Fitting a helical minibinder to an ImmA/IrrE family metallo-endopeptidase

The site on this ImmA/IrrE family metallo-endopeptidase, from an unclassified Solibacillus, mixes aromatic rings with charged and polar groups across strands and loops. A binder has to cover the greasy parts without burying a charge that has no partner. Here a 77-residue minibinder meets that surface with two helices. All structures and changes in binding below come from computation, not experiment.

The target sequence, possibly one domain of the protein, is: MKRFWTYTECYVKELYEQLQIFSPEQLDMKIIAKKLDVKIFYWEEKSQGIIYDNMCAIFIDFRNSIEHQWQDFCHELAHVLLHIGIQDKLPKMYIEYQEHKANQFMYHAAIPTFMLDRLSIFDCSKHNIRLVQQIFHVEENFAIKRLNQYIQRRQSILNWNSLIALD

The starting binder is: MSEEEDREEILEQLEEPLEELEEELEKLKKSGDGNEELIEVLEDLIKRLKRQIKRRESRLEDEFEDDFDDDDDDDDD

Structure prediction before any mutation:
Amino acid sequence: MKRFWTYTECYVKELYEQLQIFSPEQLDMKIIAKKLDVKIFYWEEKSQGIIYDNMCAIFIDFRNSIEHQWQDFCHELAHVLLHIGIQDKLPKMYIEYQEHKANQFMYHAAIPTFMLDRLSIFDCSKHNIRLVQQIFHVEENFAIKRLNQYIQRRQSILNWNSLIALD
Amino acid sequence: MSEEEDREEILEQLEEPLEELEEELEKLKKSGDGNEELIEVLEDLIKRLKRQIKRRESRLEDEFEDDFDDDDDDDDD
């Protein structure tokens, strides 16, 4: 049975495997940044990724909770990895598209599908939301959005397989 | 228990990237191969960091003007 993963799911899995990150305990912002040769700095402004030729850095807004800082890191990491250029010269639709891609990467980098698959999570109950928060160290709303996305994808795959079997 | 110790730690965190960015900017200007866009980005980041540091230093000075500040005694006058 083939599993239909999205591009983002495959990209995140391949990235983490190259970094030898296989389990949630290994999801550490500083360790990931070091493995990618990305500098982490802290400041009192909105988190921001910087990429120019030989400089890759992510500034983390330390006014935010540790969970939010991790989510911020995953979001800005998308911009660094995708080499997104100066946005003020781009059409608004490209800017919105790039931010959409960064948000999708953020959710998957913080809570990877291949790690969720090992947890046998089948619904968006409060129990499972709390479990995801504890394991991946994310905020409640973040966990809710990611888990809904994950369950909806699995349900779509199951419905497709059921239609094929009924012939 | 000390808000002053937390503020000094925050200042050190802000100063660390400032030092690194100033070094990178100096190297870039010396090379003469000016990547003008990167120079502008680094200058903007440096200005923003200096503004944040100045804000924090102003708060620290205000706390020293209060008689409740114990930072001069290492805690045991």

Each design is compared with its parent, the best binder so far. Mutations come in pairs, so neither can take sole credit or blame.

Does Glu20Asn + Arg56Gln make the binder stick better? Glu20 pairs with the target's Lys39 and leans on its Phe41, while Arg56 pairs with its Glu44. No, predicted binding is far worse, and no reliable pose emerges. Neutral amides cannot form salt bridges, so both helices probably lose an anchor.

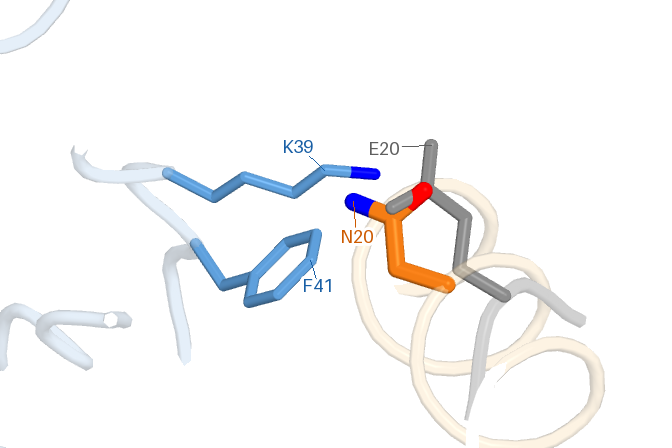
Glu20Asn overlaid on the parent's pose near Lys39 and Phe41, with the old side chain gray, the new one orange and target residues blue. Only one of the repeated predictions is pictured each time, with dashes for its possible hydrogen bonds; the text goes by what most predictions agree on, which may be fewer bonds.

Say we engineer Leu21His + Glu37Ala, where Leu21 grazes the target's Met55 and Phe59 and Glu37 rests on its Ile86. Gain, loss, or no real change? A large predicted loss, with the binder's placement uncertain. Polar histidine may suit that greasy patch poorly.

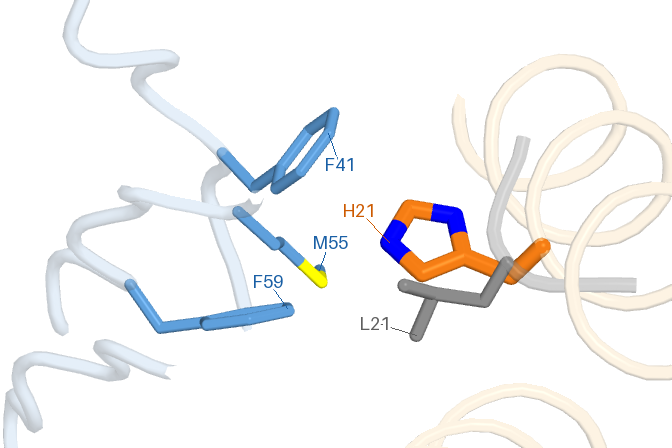
Leu21His overlaid on the parent's pose near the target's Phe41, Met55 and Phe59.

Would Leu38Lys + Val41Phe be a step backward? Both original residues touch the target's Tyr52, and Val41 also meets its Ile50. Yes, computed binding worsens. The pose shifts, Lys38 finds no stable partner, and the new phenylalanine keeps Tyr52 but not Ile50. The longer side chains may not fit here.

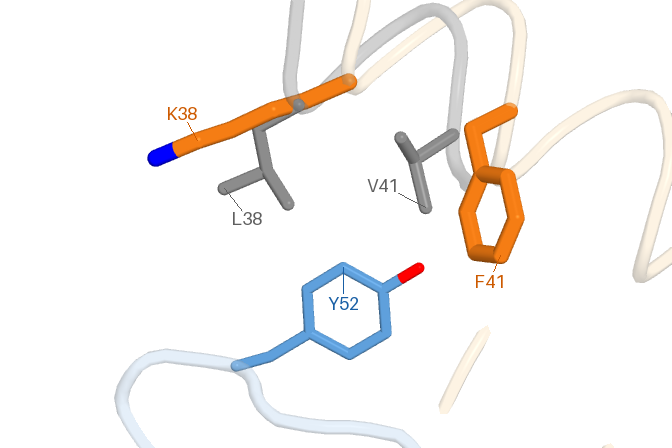
Val41Phe and Leu38Lys by the target's Tyr52, with the parent overlaid on the new pose.

Is the grip tighter with Ile10Val + Leu49Lys? Ile10 sits against the target's Phe62, and Leu49 against its Trp43. No, it is predicted to be much weaker, and the complex cannot be placed with confidence. Lysine probably puts an unpaired charge against the aromatic face.

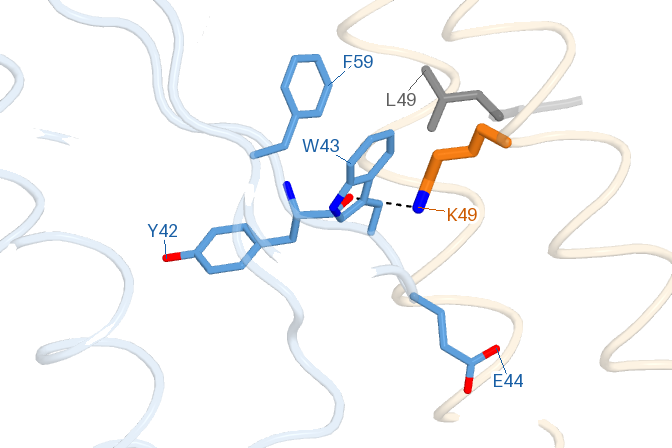
Leu49Lys near the target's Tyr42, Trp43, Glu44 and Phe59.

Suppose we try Ile10Arg + Glu24Asp, replacing that Phe62 contact and a glutamate with no lasting partner. Gain or loss? A predicted gain, and this becomes the parent. In a shifted pose, Asp24 hydrogen-bonds to the target's Tyr52 and Asn54. Arg10 lies on the target's Tyr42, though near its like-charged Lys30, and the binder's Arg7 picks up Glu44 and Phe62. The new polar contacts plausibly outweigh that repulsion.

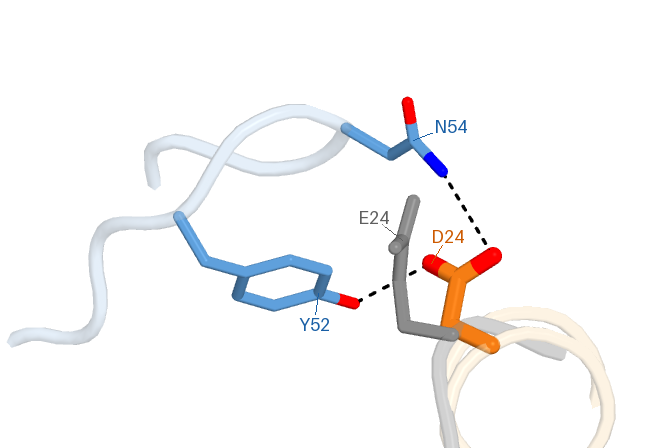
Glu24Asp by the target's Tyr52 and Asn54, with the parent overlaid on the new pose.

Is Arg7Phe + Arg10Met a setback, given that Arg7 holds the target's Glu44 and Phe62 and Arg10 its Tyr42? Yes, modelled binding falls. The binder shifts and Met10 touches Tyr42 and Phe62, but Phe7 makes no lasting contact. The extra greasiness apparently cannot replace the salt bridge.

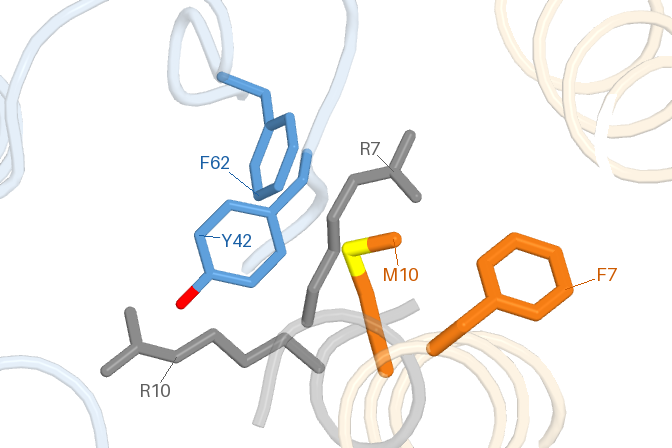
Arg10Met and Arg7Phe by the target's Tyr42 and Phe62, with the parent overlaid on the new pose.

Does Arg7Val + Pro17Phe improve binding? It alters the same arginine and a proline lying on the target's Phe41 and Phe59. No, the prediction is worse. Val7 loses touch with the target. Phe17 adds the target's Met55, but the binder's Glu20 and Leu21 lose it, suggesting that the ring displaces its neighbours.

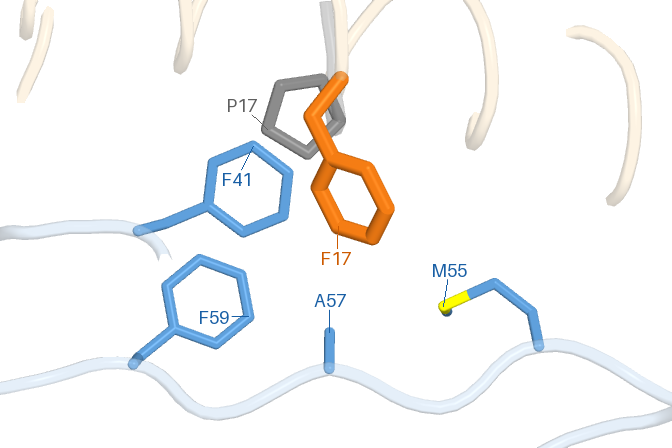
Pro17Phe among the target's Phe41, Met55, Ala57 and Phe59.

Say we make Glu37Ala + Leu38Phe, whose original residues touch the target's Asp88 and Tyr52, respectively. Which way does binding go? Sharply down, by prediction. Ala37 has no steady partner, while Phe38 spreads over the target's Tyr52, Met55 and Ile86. The pose shifts and the binder's Arg7 and Leu11 lose their contacts, so local bulk may cost grip farther away.

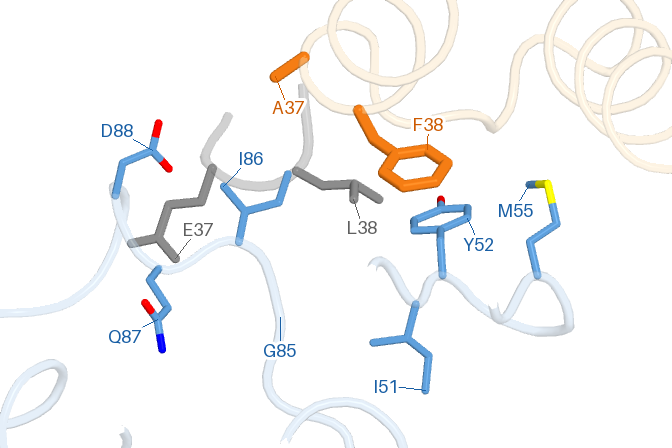
Leu38Phe and Glu37Ala near the target's Tyr52, Met55, Ile86 and Asp88.

Would Pro17Leu + Arg51Thr set the binder back? Pro17 covers the target's Phe41 and Phe59, and Arg51 pairs with its Glu45. Yes, computed binding drops steeply. Leu17 touches the same rings, but Thr51 loses the salt bridge and the binder's Arg7 and Leu11 leave the target's Phe62. Both lost charge and added bulk could contribute.

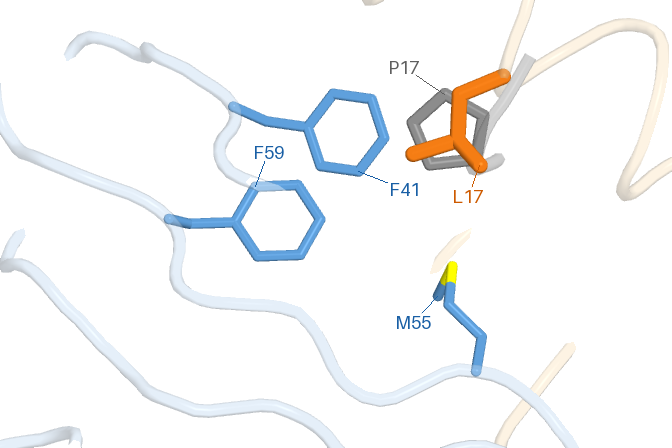
Pro17Leu beside the target's Phe41, Met55 and Phe59.

Does Pro17Ala + Leu38Ser help, replacing that proline and the leucine on the target's Tyr52? Yes, predicted binding improves, and both mutations carry forward. Ala17 keeps the target's Phe41, and Ser38 keeps Tyr52 while hydrogen-bonding to the backbone of its Asp53. The pose shifts, giving up the binder's Arg7 salt bridge but bringing its Leu14 onto Phe62. Small side chains may let the helices settle better, and alanine suits a helix better than proline.

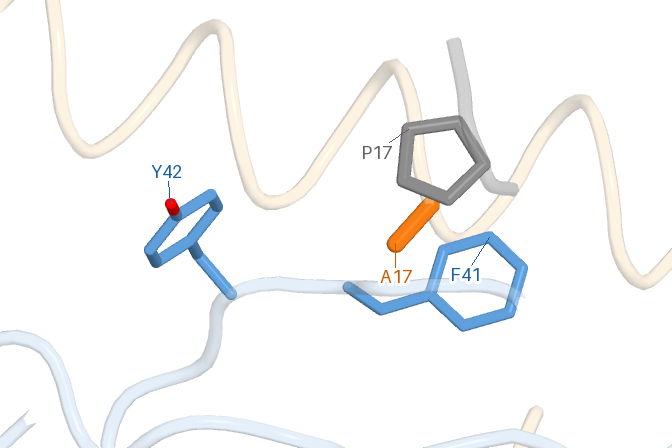
Pro17Ala by the target's Phe41 and Tyr42, with the parent overlaid on the new pose.

Consider Gln13Trp + Arg56Ser, where Gln13 touches the target's Tyr42 and Arg56 holds its Glu44 and Phe62. Gain, loss, or neither? A heavy predicted loss. The binder docks differently, with Trp13 among the target's Phe41, Ile50, Tyr52 and Phe59 and Ser56 without a partner. One well-surrounded ring seems a poor trade for the earlier arrangement.

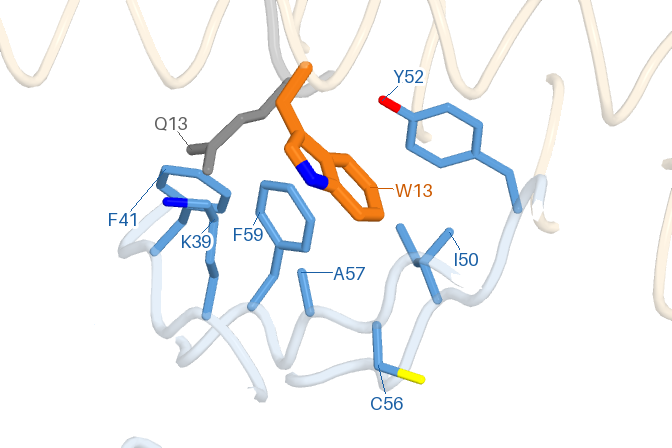
Gln13Trp among the target's Phe41, Ile50, Tyr52 and Phe59, with the parent overlaid on the new pose.

Would Ala17Glu + Arg48Gln be a step back? Ala17 touches the target's Phe41, while Arg48 lies on its Trp43, pairs with its Glu45 and hydrogen-bonds to its Gln48. Yes, a big one in the prediction. Glu17 gains a backbone hydrogen bond to the target's Tyr42, but the glutamine keeps only Trp43. Losing arginine's polar links while setting an acid against aromatic rings is a likely cause.

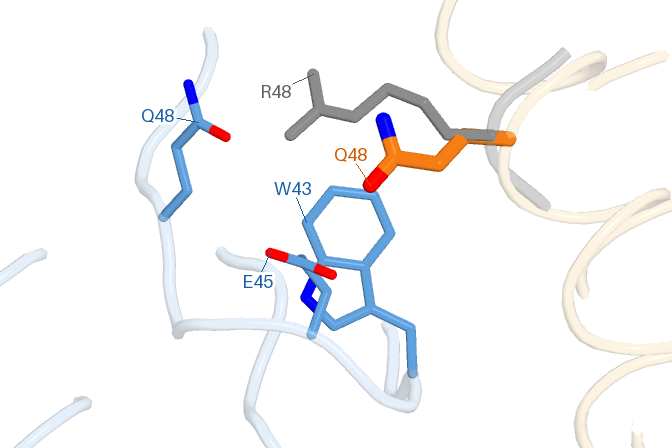
Arg48Gln near the target's Trp43, Glu45 and Gln48.

Does the binder hold better with Leu14Phe + Arg48Val? These replace the same arginine and a leucine touching the target's Trp43 and Phe62. No, modelled binding is far poorer. Phe14 meets the target's Tyr42, Trp43 and Glu44 but leaves Phe62. Val48, like glutamine, retains only Trp43, again suggesting that arginine's polar contacts matter.

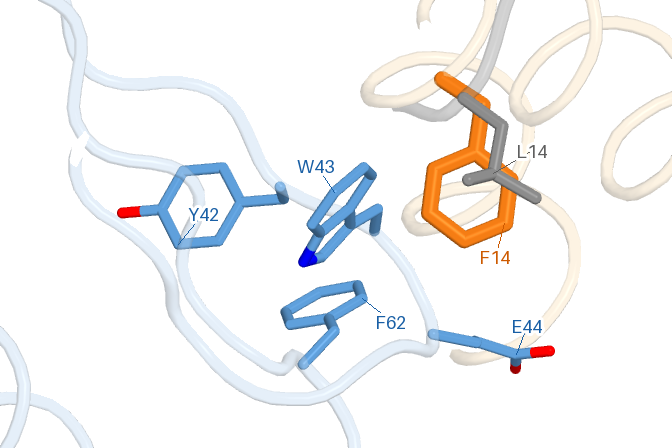
Leu14Phe near the target's Tyr42, Trp43, Glu44 and Phe62.

Say we introduce Glu16Tyr + Leu45Phe. Glu16 has no steady partner, and Leu45 sits on the target's Trp43, Ile50 and Phe59. Gain or loss? A computed gain, making this the parent. Tyr16 reaches the target's Phe41, and Phe45 keeps leucine's partners while adding the target's Gln48. The binder's Val41 and Leu49 also pick up Ile50 and Phe59, respectively. Fuller packing seems to outweigh the loss of its Glu20 salt bridge.

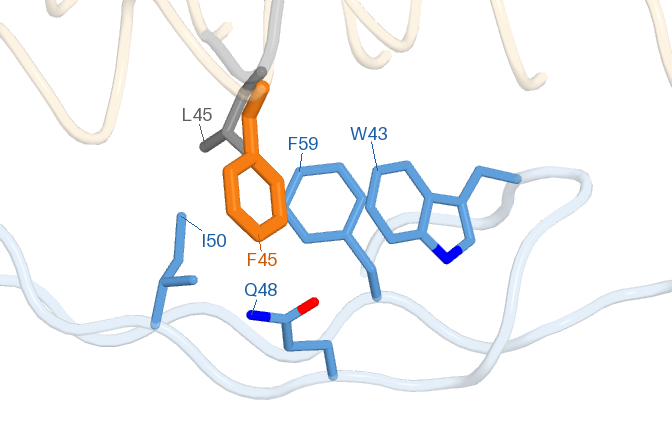
Leu45Phe among the target's Trp43, Gln48, Ile50 and Phe59.

Is Leu28Tyr + Gln52Arg a backward move? Leu28 touches the target's Asp53, and Gln52 hydrogen-bonds to its Glu44 backbone and to its Glu45. Yes, predicted binding weakens. Tyr28 finds nothing new. Arg52 forms a salt bridge with Glu45 but loses the backbone bond, and the binder's Arg48 loses its hydrogen bond to the target's Gln48. The added charge may disturb an already satisfied network.

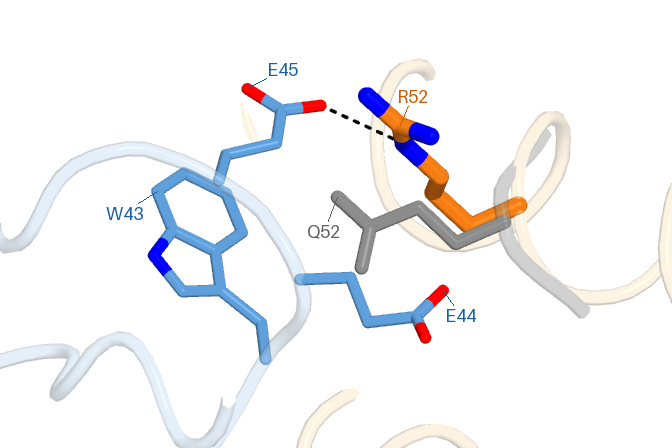
Gln52Arg near the target's Trp43, Glu44 and Glu45.

Does Gln13Gly + Ser38Asp strengthen binding? Gln13 rests on the target's Tyr42, and Ser38 meets its Tyr52 and the Asp53 backbone. No, it is expected to weaken. The pose shifts, leaving Gly13 just brushing the target's Phe41 and Asp38 just brushing Tyr52. Glycine may loosen the helix, and aspartate may be repelled by Asp53.

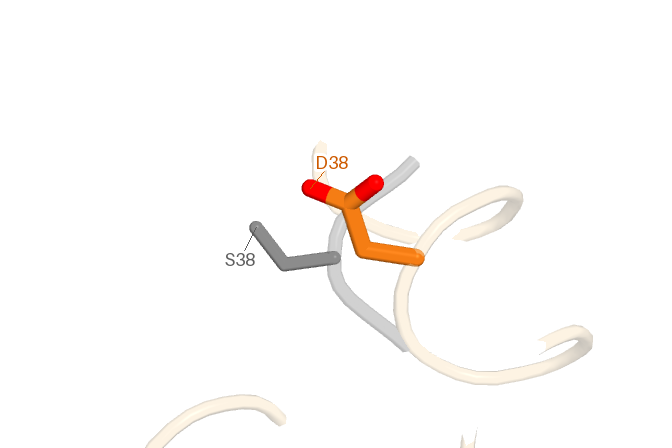
Ser38Asp with the parent overlaid on the new pose and no target residue close enough to draw.

The best design overall carries Ile10Arg + Glu16Tyr + Pro17Ala + Glu24Asp + Leu38Ser + Leu45Phe. It is predicted to bind far better than the start, with a confidently modelled interface.

Its sequence is: MSEEEDREERLEQLEYALEELEEDLEKLKKSGDGNEESIEVLEDFIKRLKRQIKRRESRLEDEFEDDFDDDDDDDDD

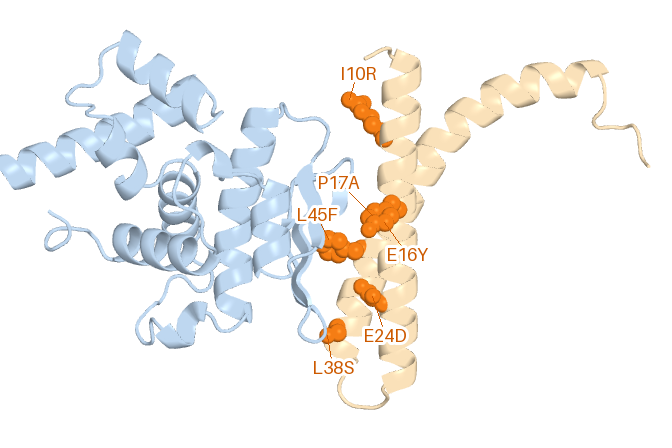
The final complex, with the target pale blue, the binder pale orange and side chains that differ from the start as orange spheres.

For this target, the predictions favor a hydrophobic core edged with specific polar contacts. The binder's Leu14, Phe45 and Leu49 cover the target's Trp43, with Phe45 also reaching Ile50 and Phe59. Its Tyr16, Ala17 and Leu21 gather on the target's Phe41, its Val41 on Ile50, and its Arg10 on Phe62.

At one edge, the predictions favor Arg48, Gln52 and Arg56 on the binder, facing the target's Glu44 and Glu45. At the other, they favor a short acid at binder position 24, which ends up engaging the target's Lys39 and Tyr52, and a small hydrogen-bonding residue at 38.

With the caveat that every mutation had a companion, the predictions argue against bulk or charge at binder positions 17 and 38, large rings at 13, 14 and 41, polar replacements for Leu21 or Leu49, and removing Arg48 or Arg56.